The site on this bacteriocin immunity protein from Prochlorococcus mixes two kinds of chemistry. Aromatic and aliphatic side chains, which favor being covered, lie among acidic and polar groups, which need water or a hydrogen-bonding partner. A binder has to bury the first kind without stranding the second.

Target sequence: MNQTYFDELFERWQAADEVDAETLQLIKDTVRFTQETSDDSLRGHARQLLSDVYHLPSTPQEMALIGEALEGTGTAPPEIPPEDNGYGL

The starting binder is a 90-residue minibinder that meets the site with two helices: NSEIEIIREEIEIWRERLEYKKARAENKVEIIEELEERIADADDDDDDEDKYRLDLYYNTLNLKLLLKNIRRSERFLRELEEELEEAEAA

A model of the two together, with the target as the first chain:
């Protein structure tokens, strides 16, 4: 999986206005990209994108949909951090 | 009134989440500014310039997604505040 494929994932993310069935597949495809890419820089950006997705959807329904998508990949959902992770880079 | 108290508690939770998202956006702006500075300072021999440009590109896209989420969260918070006003007027 390469940069062209990752750019298509970002375009799909830019088009996503809500967490729905298409967004669930997009999450799964992004997780798969982090697992299969040989490019460490692209993997890092994909992981950042996934981390931000967990903080972007705010309703319990959206969080449940995200958790369901990640369960199918064997990835545990990340906790919502109470800490200042944005400041602790 | 317990309904009013529930709405007030939701508003506080969503305000805290919104402040967290804004703090993340500010951090992304700082990262982007640092990358822009490194690109501006790069000379012909800087092997990392292409990496900085790629990082800048994806951080900029990520910031756009985060800003879109912030606007959506602000809209949702306004809707809760309107719901509270209606409950208090009843």
């Amino acid at each position: 999986m390469n940069q062209t494929y990752f750019d298509e994932l970002f375009e799909r993310w830019q088009a996503a206005d809500e967490v729905d069935a298409e967004t669930l597949q997009l999450i799964k495809d992004t997780v798969r990209f982090t697992q299969e890419t040989s490019d460490d820089s692209l993997r890092g950006h994909a992981r950042q994108l996934l981390s931000d997705v967990y903080h972007l959807p705010s309703t319990p329904q959206e969080m449940a949909l995200i958790g369901e998508a990640l369960e199918g990949t064997g990835t545990a959902p990340p906790e919502i951090p109470p800490e200042d992770n944005g400041y602790g880079l | 009134n317990s309904e009013i108290e529930i709405i007030r508690e939701e508003i506080e939770i969503w305000r805290e989440r919104l402040e967290y998202k804004k703090a993340r956006a500010e951090n992304k702006v700082e990262i982007i500014e640092e990358l822009e500075e490194r690109i501006a300072d790069a000379d012909d021999d800087d092997d990392d310039e292409d990496k900085y440009r790629l990082d800048l590109y994806y951080n900029t896209l990520n910031l756009k997604l985060l800003l879109k989420n912030i606007r959506r969260s602000e809209r949702f918070l306004r809707e809760l505040e309107e719901e509270l006003e209606e409950a208090e007027a009843a």

All structures and outcomes here are computed predictions, and no binding was measured. Each design is built from and compared with the reference, the best design up to that point. Replacements are always in the binder, and the residues named as their contacts belong to the target.

## Design 1: I31Y

I31, in helix 1, has no lasting contact with the target. With I31Y, binding is expected to stay level with the reference. The tyrosine finds no partner either, which probably explains the indifference, although binder D55 loses its hydrogen bond to target H45. The reference is unchanged.

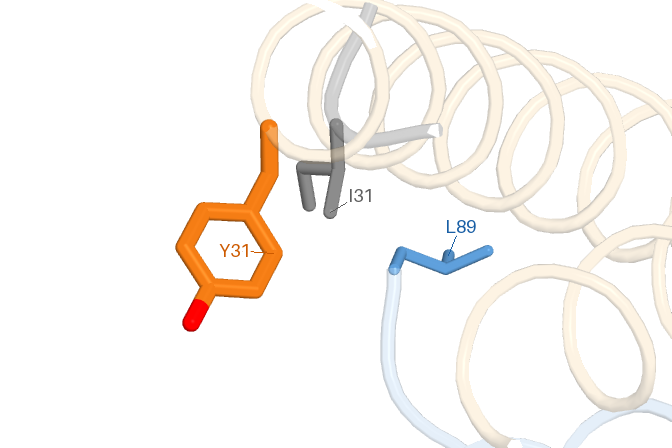
I31Y near target L89, with the old side chain in gray, the new one in orange and target residues in blue. Dashes in these pictures mark polar contacts in a single prediction; a bond that most other predictions lack is treated as absent in the text.

## Design 2: R24L, N62K, L65H

R24 in helix 1 forms a salt bridge with target D52. In helix 2, N62 hydrogen-bonds to the same aspartate and L65 rests against F10, W13 and Q14. In silico, affinity declines sharply, and the model cannot place the binder reliably. Disturbing the partners of D52 while putting a polar ring against aromatic residues could be the cause, but the effects cannot be separated. The design is dropped.

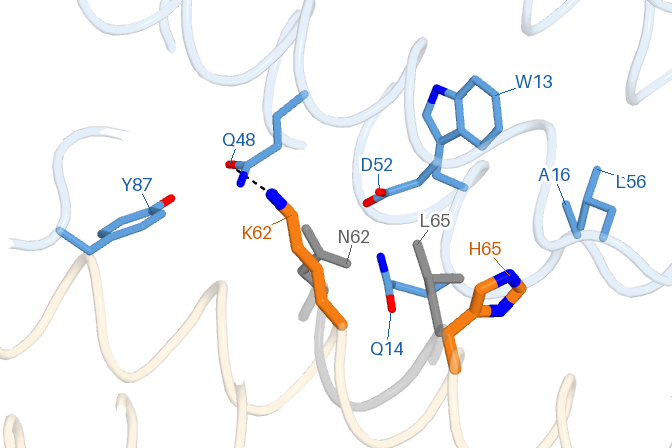
L65H and N62K with target W13, Q14, Q48, D52 and L56.

## Design 3: Y58L

Y58, in helix 2, lies against target F6, F10, L42 and H45 and hydrogen-bonds to D7. Predicted binding goes down steeply, with no dependable bound arrangement, and tyrosine stays. Leucine is hydrophobic but has neither the broad ring nor the hydroxyl, so this pocket seems to need more than a nonpolar filler.

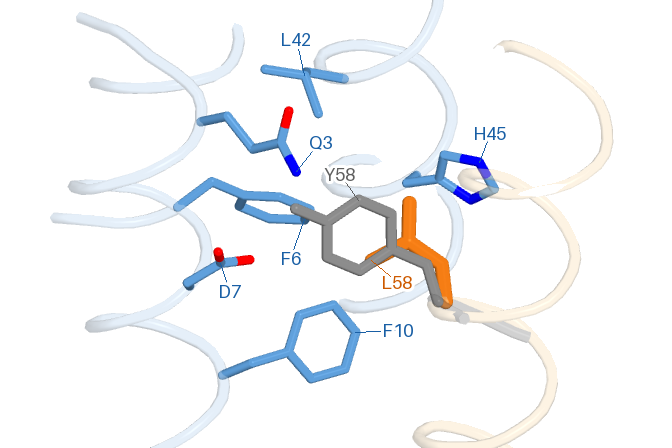
Y58L laid onto the reference pose, with target F6, D7, F10, L42 and H45.

## Design 4: N62H

The only contact of N62 is its hydrogen bond to target D52. In the modelled complex, N62H is a strongly affinity-enhancing change. The histidine lies against F10, H45, Q48 and L49 and hydrogen-bonds to H45. The binder also resettles, and its K28 and D55 gain hydrogen bonds to target Q48 and S41. An imidazole probably suits this mixed patch because it covers more surface than an amide while remaining polar. This design becomes the reference.

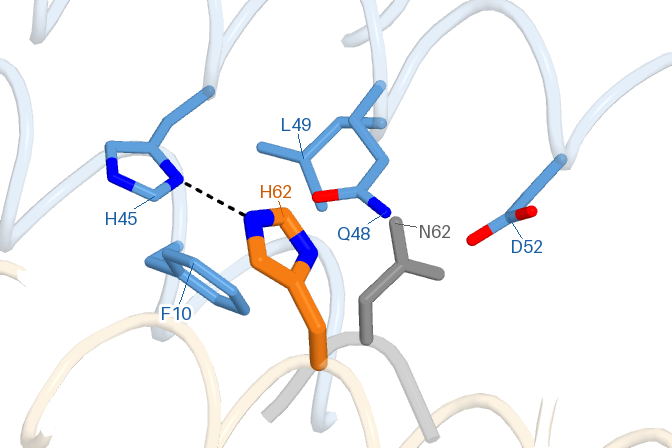
N62H with target F10, H45, Q48, L49 and D52.

## Design 5: R17H, Y58T, L61G

R17, in helix 1, touches target Y87. Y58 occupies its pocket, now hydrogen-bonding to Q3 as well as D7, and L61 in helix 2 covers F10. This variant is predicted to bind far more weakly than the reference, and no convincing complex emerges. Design 3 suggests that losing Y58 could be enough, and glycine may additionally uncover F10 and loosen the helix. Nothing is kept.

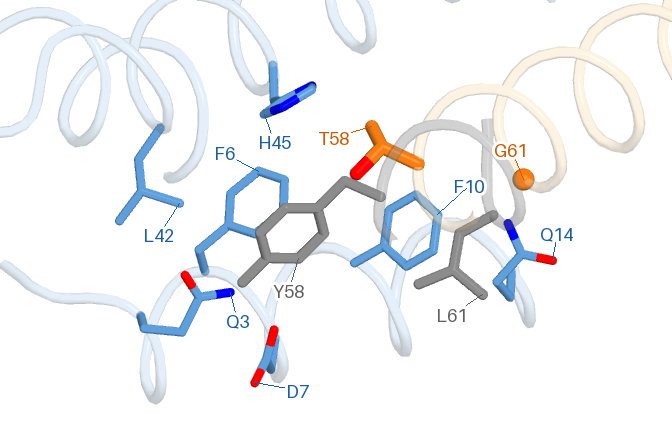
Y58T and L61G with target Q3, F6, D7, F10, L42 and H45.

## Design 6: K21L, E30R, L65W

In helix 1, K21 leans on target H55 and hydrogen-bonds to its backbone, while E30 has no regular partner. L65 now touches only W13. Predicted affinity is greatly improved. W65 spreads across W13, L49, D52, V53 and L56, L21 stays against H55, and R30 remains out of contact. As the binder repositions, its R17 reaches H55, S58 and M63. The indole filling a largely hydrophobic hollow is a plausible explanation, though it is not tested alone. All three replacements enter the reference.

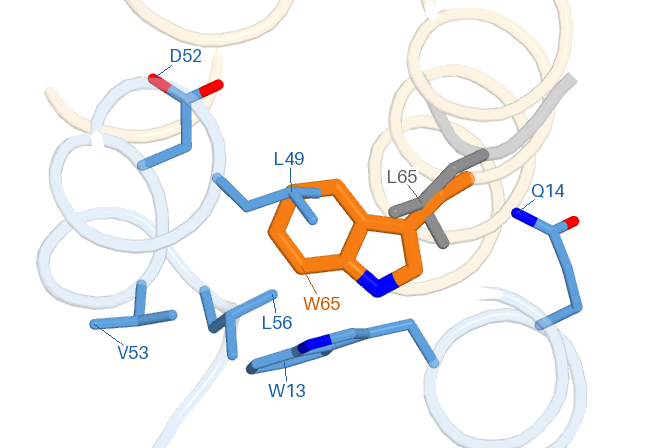
L65W with target W13, L49, D52, V53 and L56.

## Design 7: Y20D, R24A, K64L

Y20, in helix 1, rests on target H55. R24 pairs with D52 and hydrogen-bonds to Q48, and K64 in helix 2 grazes Q14. Binding is expected to decrease greatly, and the binder's position becomes uncertain. Removing a positive charge and adding a negative one near D52 probably makes a poor electrostatic match. The reference stands.

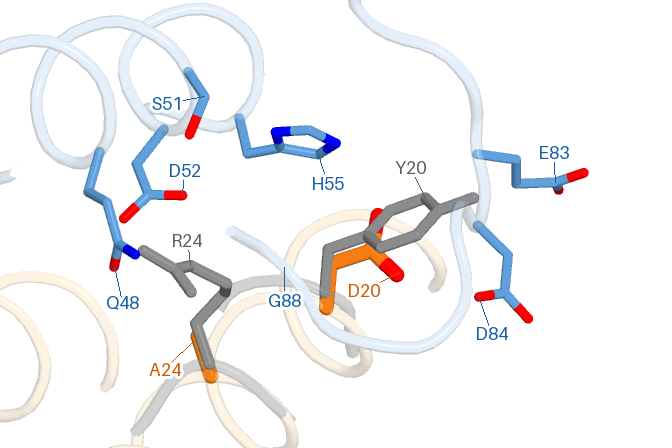
R24A and Y20D laid onto the reference pose, with target Q48, S51, D52 and H55.

## Design 8: R17G, L80F, E88I

R17 lies along target H55 and M63 and hydrogen-bonds to the S58 backbone, while L80 and E88, late in helix 2, make no steady contacts. Computed affinity is on par with the reference. G17 only brushes P57, and the other two stay off the interface. Small gains, such as binder L21 meeting target L56, may compensate, but R17 appears dispensable in this background. The replacements are not adopted.

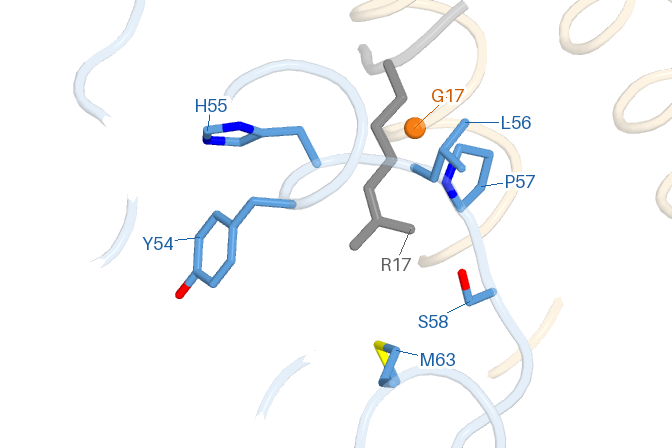
R17G with target H55, P57, S58 and M63.

## Design 9: W14F, K64R, F76R

W14, in helix 1, covers target P57 and S58. In helix 2, K64 skims Q14 and F76 touches P57. Predicted binding goes up. F14 keeps the tryptophan's contacts, R64 settles against Q14, and R76 forms a salt bridge with E62. Binder E10 and I13 also reach target P60 and M63. The smaller ring may let helix 1 sit closer and the new charge pair may help, though neither is isolated. This is the new reference.

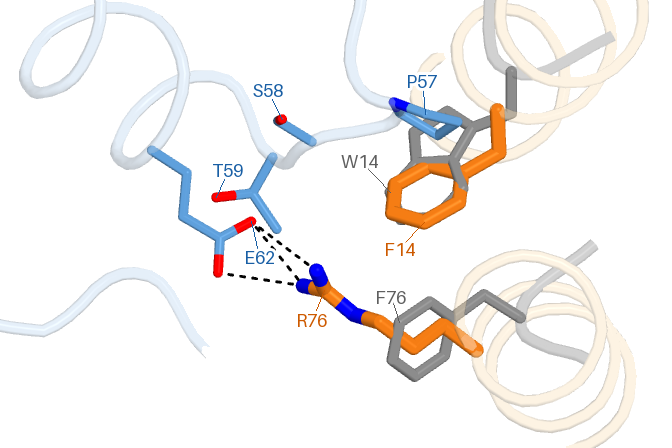
W14F and F76R with target P57, S58, T59 and E62.

## Design 10: Y52W, N69M, R72K

In helix 2, Y52 is clear of the target, N69 touches L56, and R72 lies against D17 and hydrogen-bonds to its backbone. Together the replacements are modelled as affinity-reducing. W52 reaches Y87, M69 touches D17 and L56, and K72 keeps the backbone bond and adds a salt bridge to E18. These gains apparently fail to offset losses elsewhere, at target P60, M63 and S41. The design is set aside.

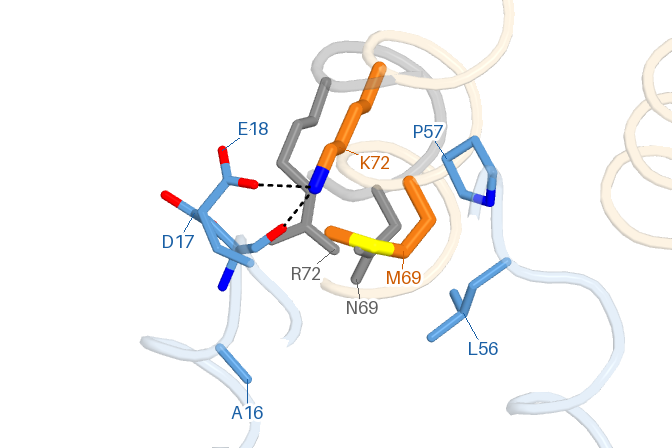
R72K and N69M with target D17, E18 and L56.

## Design 11: F14L, R24Q, K68R

F14 covers target P57 and S58, and R24 engages Q48 and D52. K68, in helix 2, hydrogen-bonds to the backbone of W13, Q14 and A16 and pairs with D17. The prediction is for much weaker binding. R68 preserves the lysine's interactions, but L14 retains only P57, and Q24 offers D52 a hydrogen bond without a charge. Contacts with P60 and M63 also go, so helix 1 is the likelier source of the loss. The reference is retained.

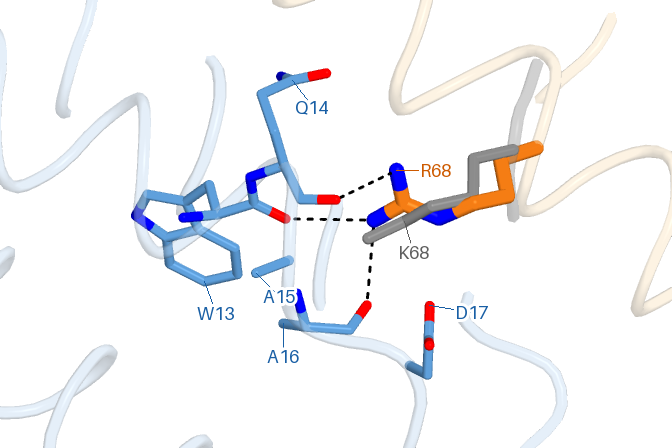
K68R with target W13, Q14, A16 and D17.

## Design 12: R17V, I31F, N69T

R17 now runs along target H55, L56, P57 and M63, hydrogen-bonding to the backbone of Y54 and L56. I31 grazes Y87, and N69 touches L56. Computed affinity is severely compromised. V17 keeps only H55 and P57, F31 meets L89, and T69 stays on L56. Since glycine at 17 was tolerated earlier, the lost arginine is an incomplete explanation. Valine and threonine are both β-branched and may strain their helices. None is carried forward.

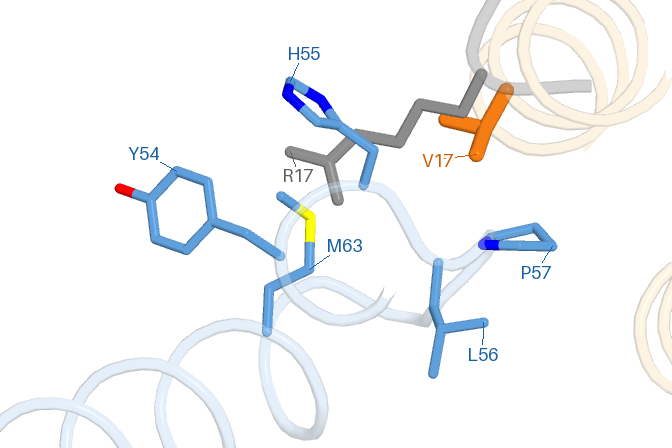
R17V with target Y54, H55, L56, P57 and M63.

## Design 13: Y20G, R64W, R72N

Y20, R64 and R72 sit against target H55, Q14 and D17 respectively. Binding is expected to fall far below that of the reference. Each new residue makes only glancing contact with the old partner, and helix 1 loses P60 and M63. Glycine may both expose H55 and destabilize that helix, though the other replacements could share the cost. The design is discarded.

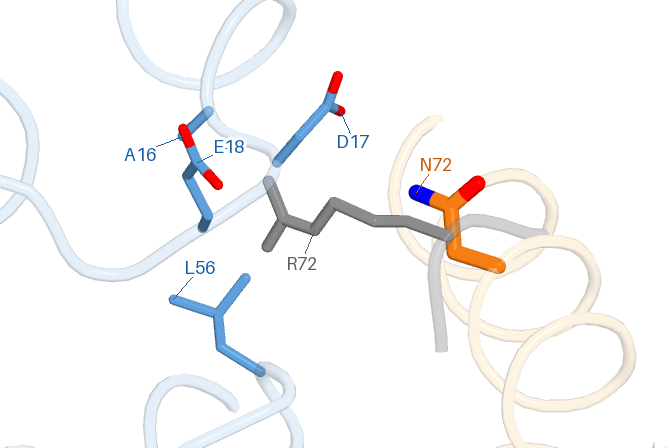
R72N with target A16, D17, E18 and L56.

## Design 14: L21I, R64Q, R72M

L21 touches target P57, R64 touches Q14, and R72 binds the D17 backbone. In silico, affinity matches the reference, which stays in place. I21 still meets P57, Q64 hardly reaches Q14, and M72 lies against D17 without the hydrogen bond. Neither arginine's charge seems essential.

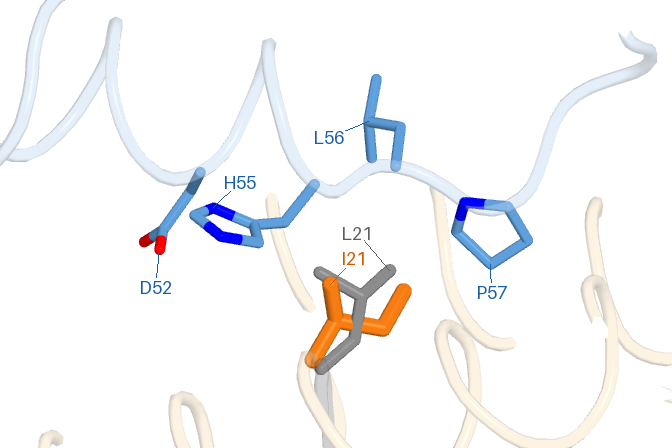
L21I with target D52, H55, L56 and P57.

## Design 15: Y20L

The ring of Y20 rests on target H55. With leucine here, predicted binding stays put, and so does the reference. L20 covers the same histidine, suggesting that nonpolar bulk is sufficient at this position, unlike at 58.

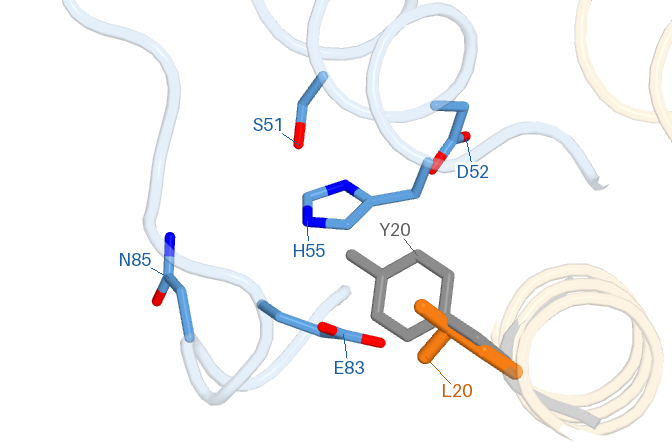
Y20L with target S51, D52 and H55.

## Design 16: F14Q

F14 lies over the target loop at P57 and S58. In the modelled complex, F14Q is an affinity-reducing change. Glutamine hydrogen-bonds to the S58 backbone but gives up the ring's packing, and binder E10 and I13 lose target P60 and M63. Aromatic rings stack well against proline, and the hydrogen bond appears to be an inadequate substitute. Phenylalanine stays.

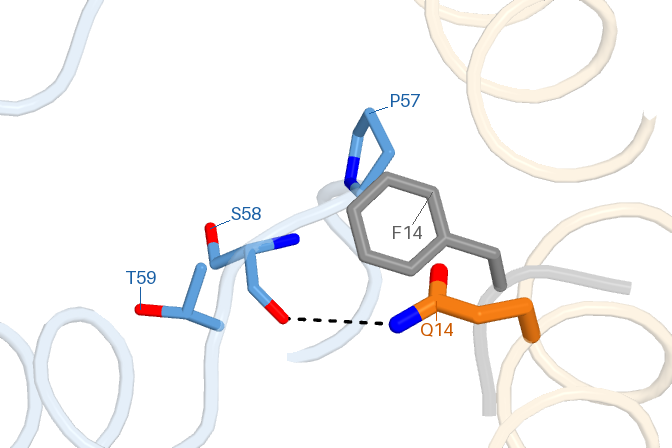
F14Q with target P57, S58 and T59.

## Design 17: L18F, Y20R, L61V

L18, in helix 1, brushes target P57, Y20 covers H55, and L61 contacts F10 and Q14. This variant is predicted to bind more weakly than the reference. F18 has no stable contact, R20 stays on H55, and V61 touches F10 and Q14, though the main-chain hydrogen bond to Q14 is gone. Contacts with P60 and M63 disappear again, but the structure does not show which replacement is responsible. The design is not kept.

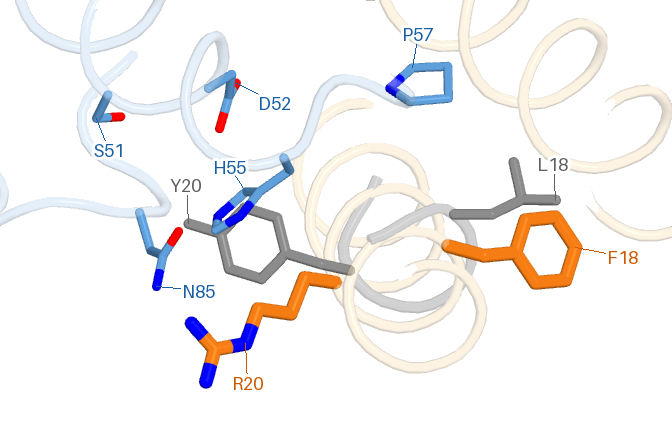
Y20R and L18F with target D52, H55 and P57.

## Design 18: I31Y

In the current reference, I31 grazes target Y87. Predicted affinity with I31Y is essentially unaltered. Y31 touches G86, while binder R24 and D55 lose hydrogen bonds to target Q48 and S41. As in design 1, the position seems peripheral, and isoleucine remains.

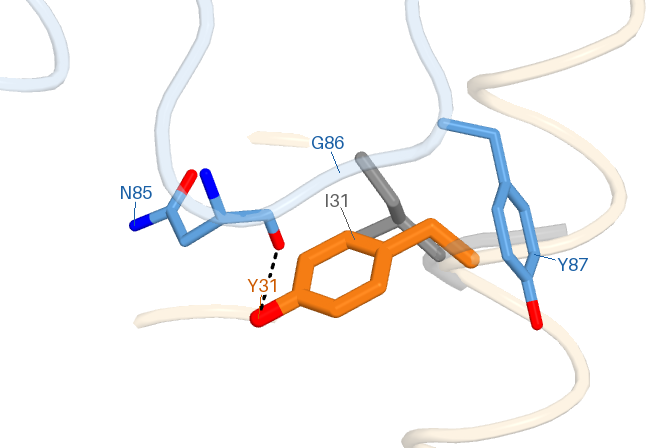
I31Y with target N85, G86 and Y87.

## What the target favors

The best design overall is design 9, which carries W14F, K21L, E30R, N62H, K64R, L65W and F76R. Its interface is modelled with confidence, and it is predicted to bind far more strongly than the starting binder.

Final sequence: NSEIEIIREEIEIFRERLEYLKARAENKVRIIEELEERIADADDDDDDEDKYRLDLYYNTLHLRWLLKNIRRSERRLRELEEELEEAEAA

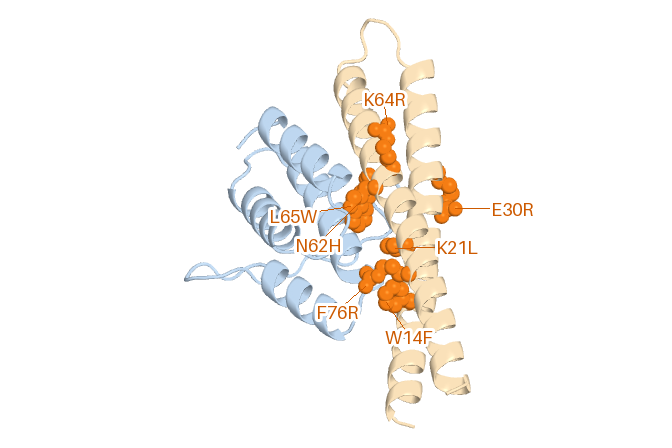
The final complex, with the target in pale blue, the binder in pale orange and the side chains that differ from the start as orange spheres.

The predictions favor a core of rings on helix 2: tyrosine at 58 for the pocket around target F6, D7 and F10, histidine at 62 against Q48 and L49, and tryptophan at 65 between W13 and L56. Single replacements support the first two, whereas the case for W65 comes from a combined design.

On helix 1, they favor an aromatic at 14 over target P57 and a tyrosine or leucine at 20 against H55. Positive charges at binder 24, 68 and 76 complement target D52, D17 and E62. Every design lacking R24 is predicted to be far weaker, though always with other changes present. Binder positions 31, 80 and 88 appear to matter little, and 21, 64 and 72 accept some variation.

The changes to avoid are shrinking Y58, trading the ring at 14 for a polar side chain and, less certainly, removing the charge at 24 or placing glycine or aspartate at 20. Added peripheral contacts are no guarantee of a gain, and several designs predicted to be weaker make them while helix 1 loses touch with target P60 and M63.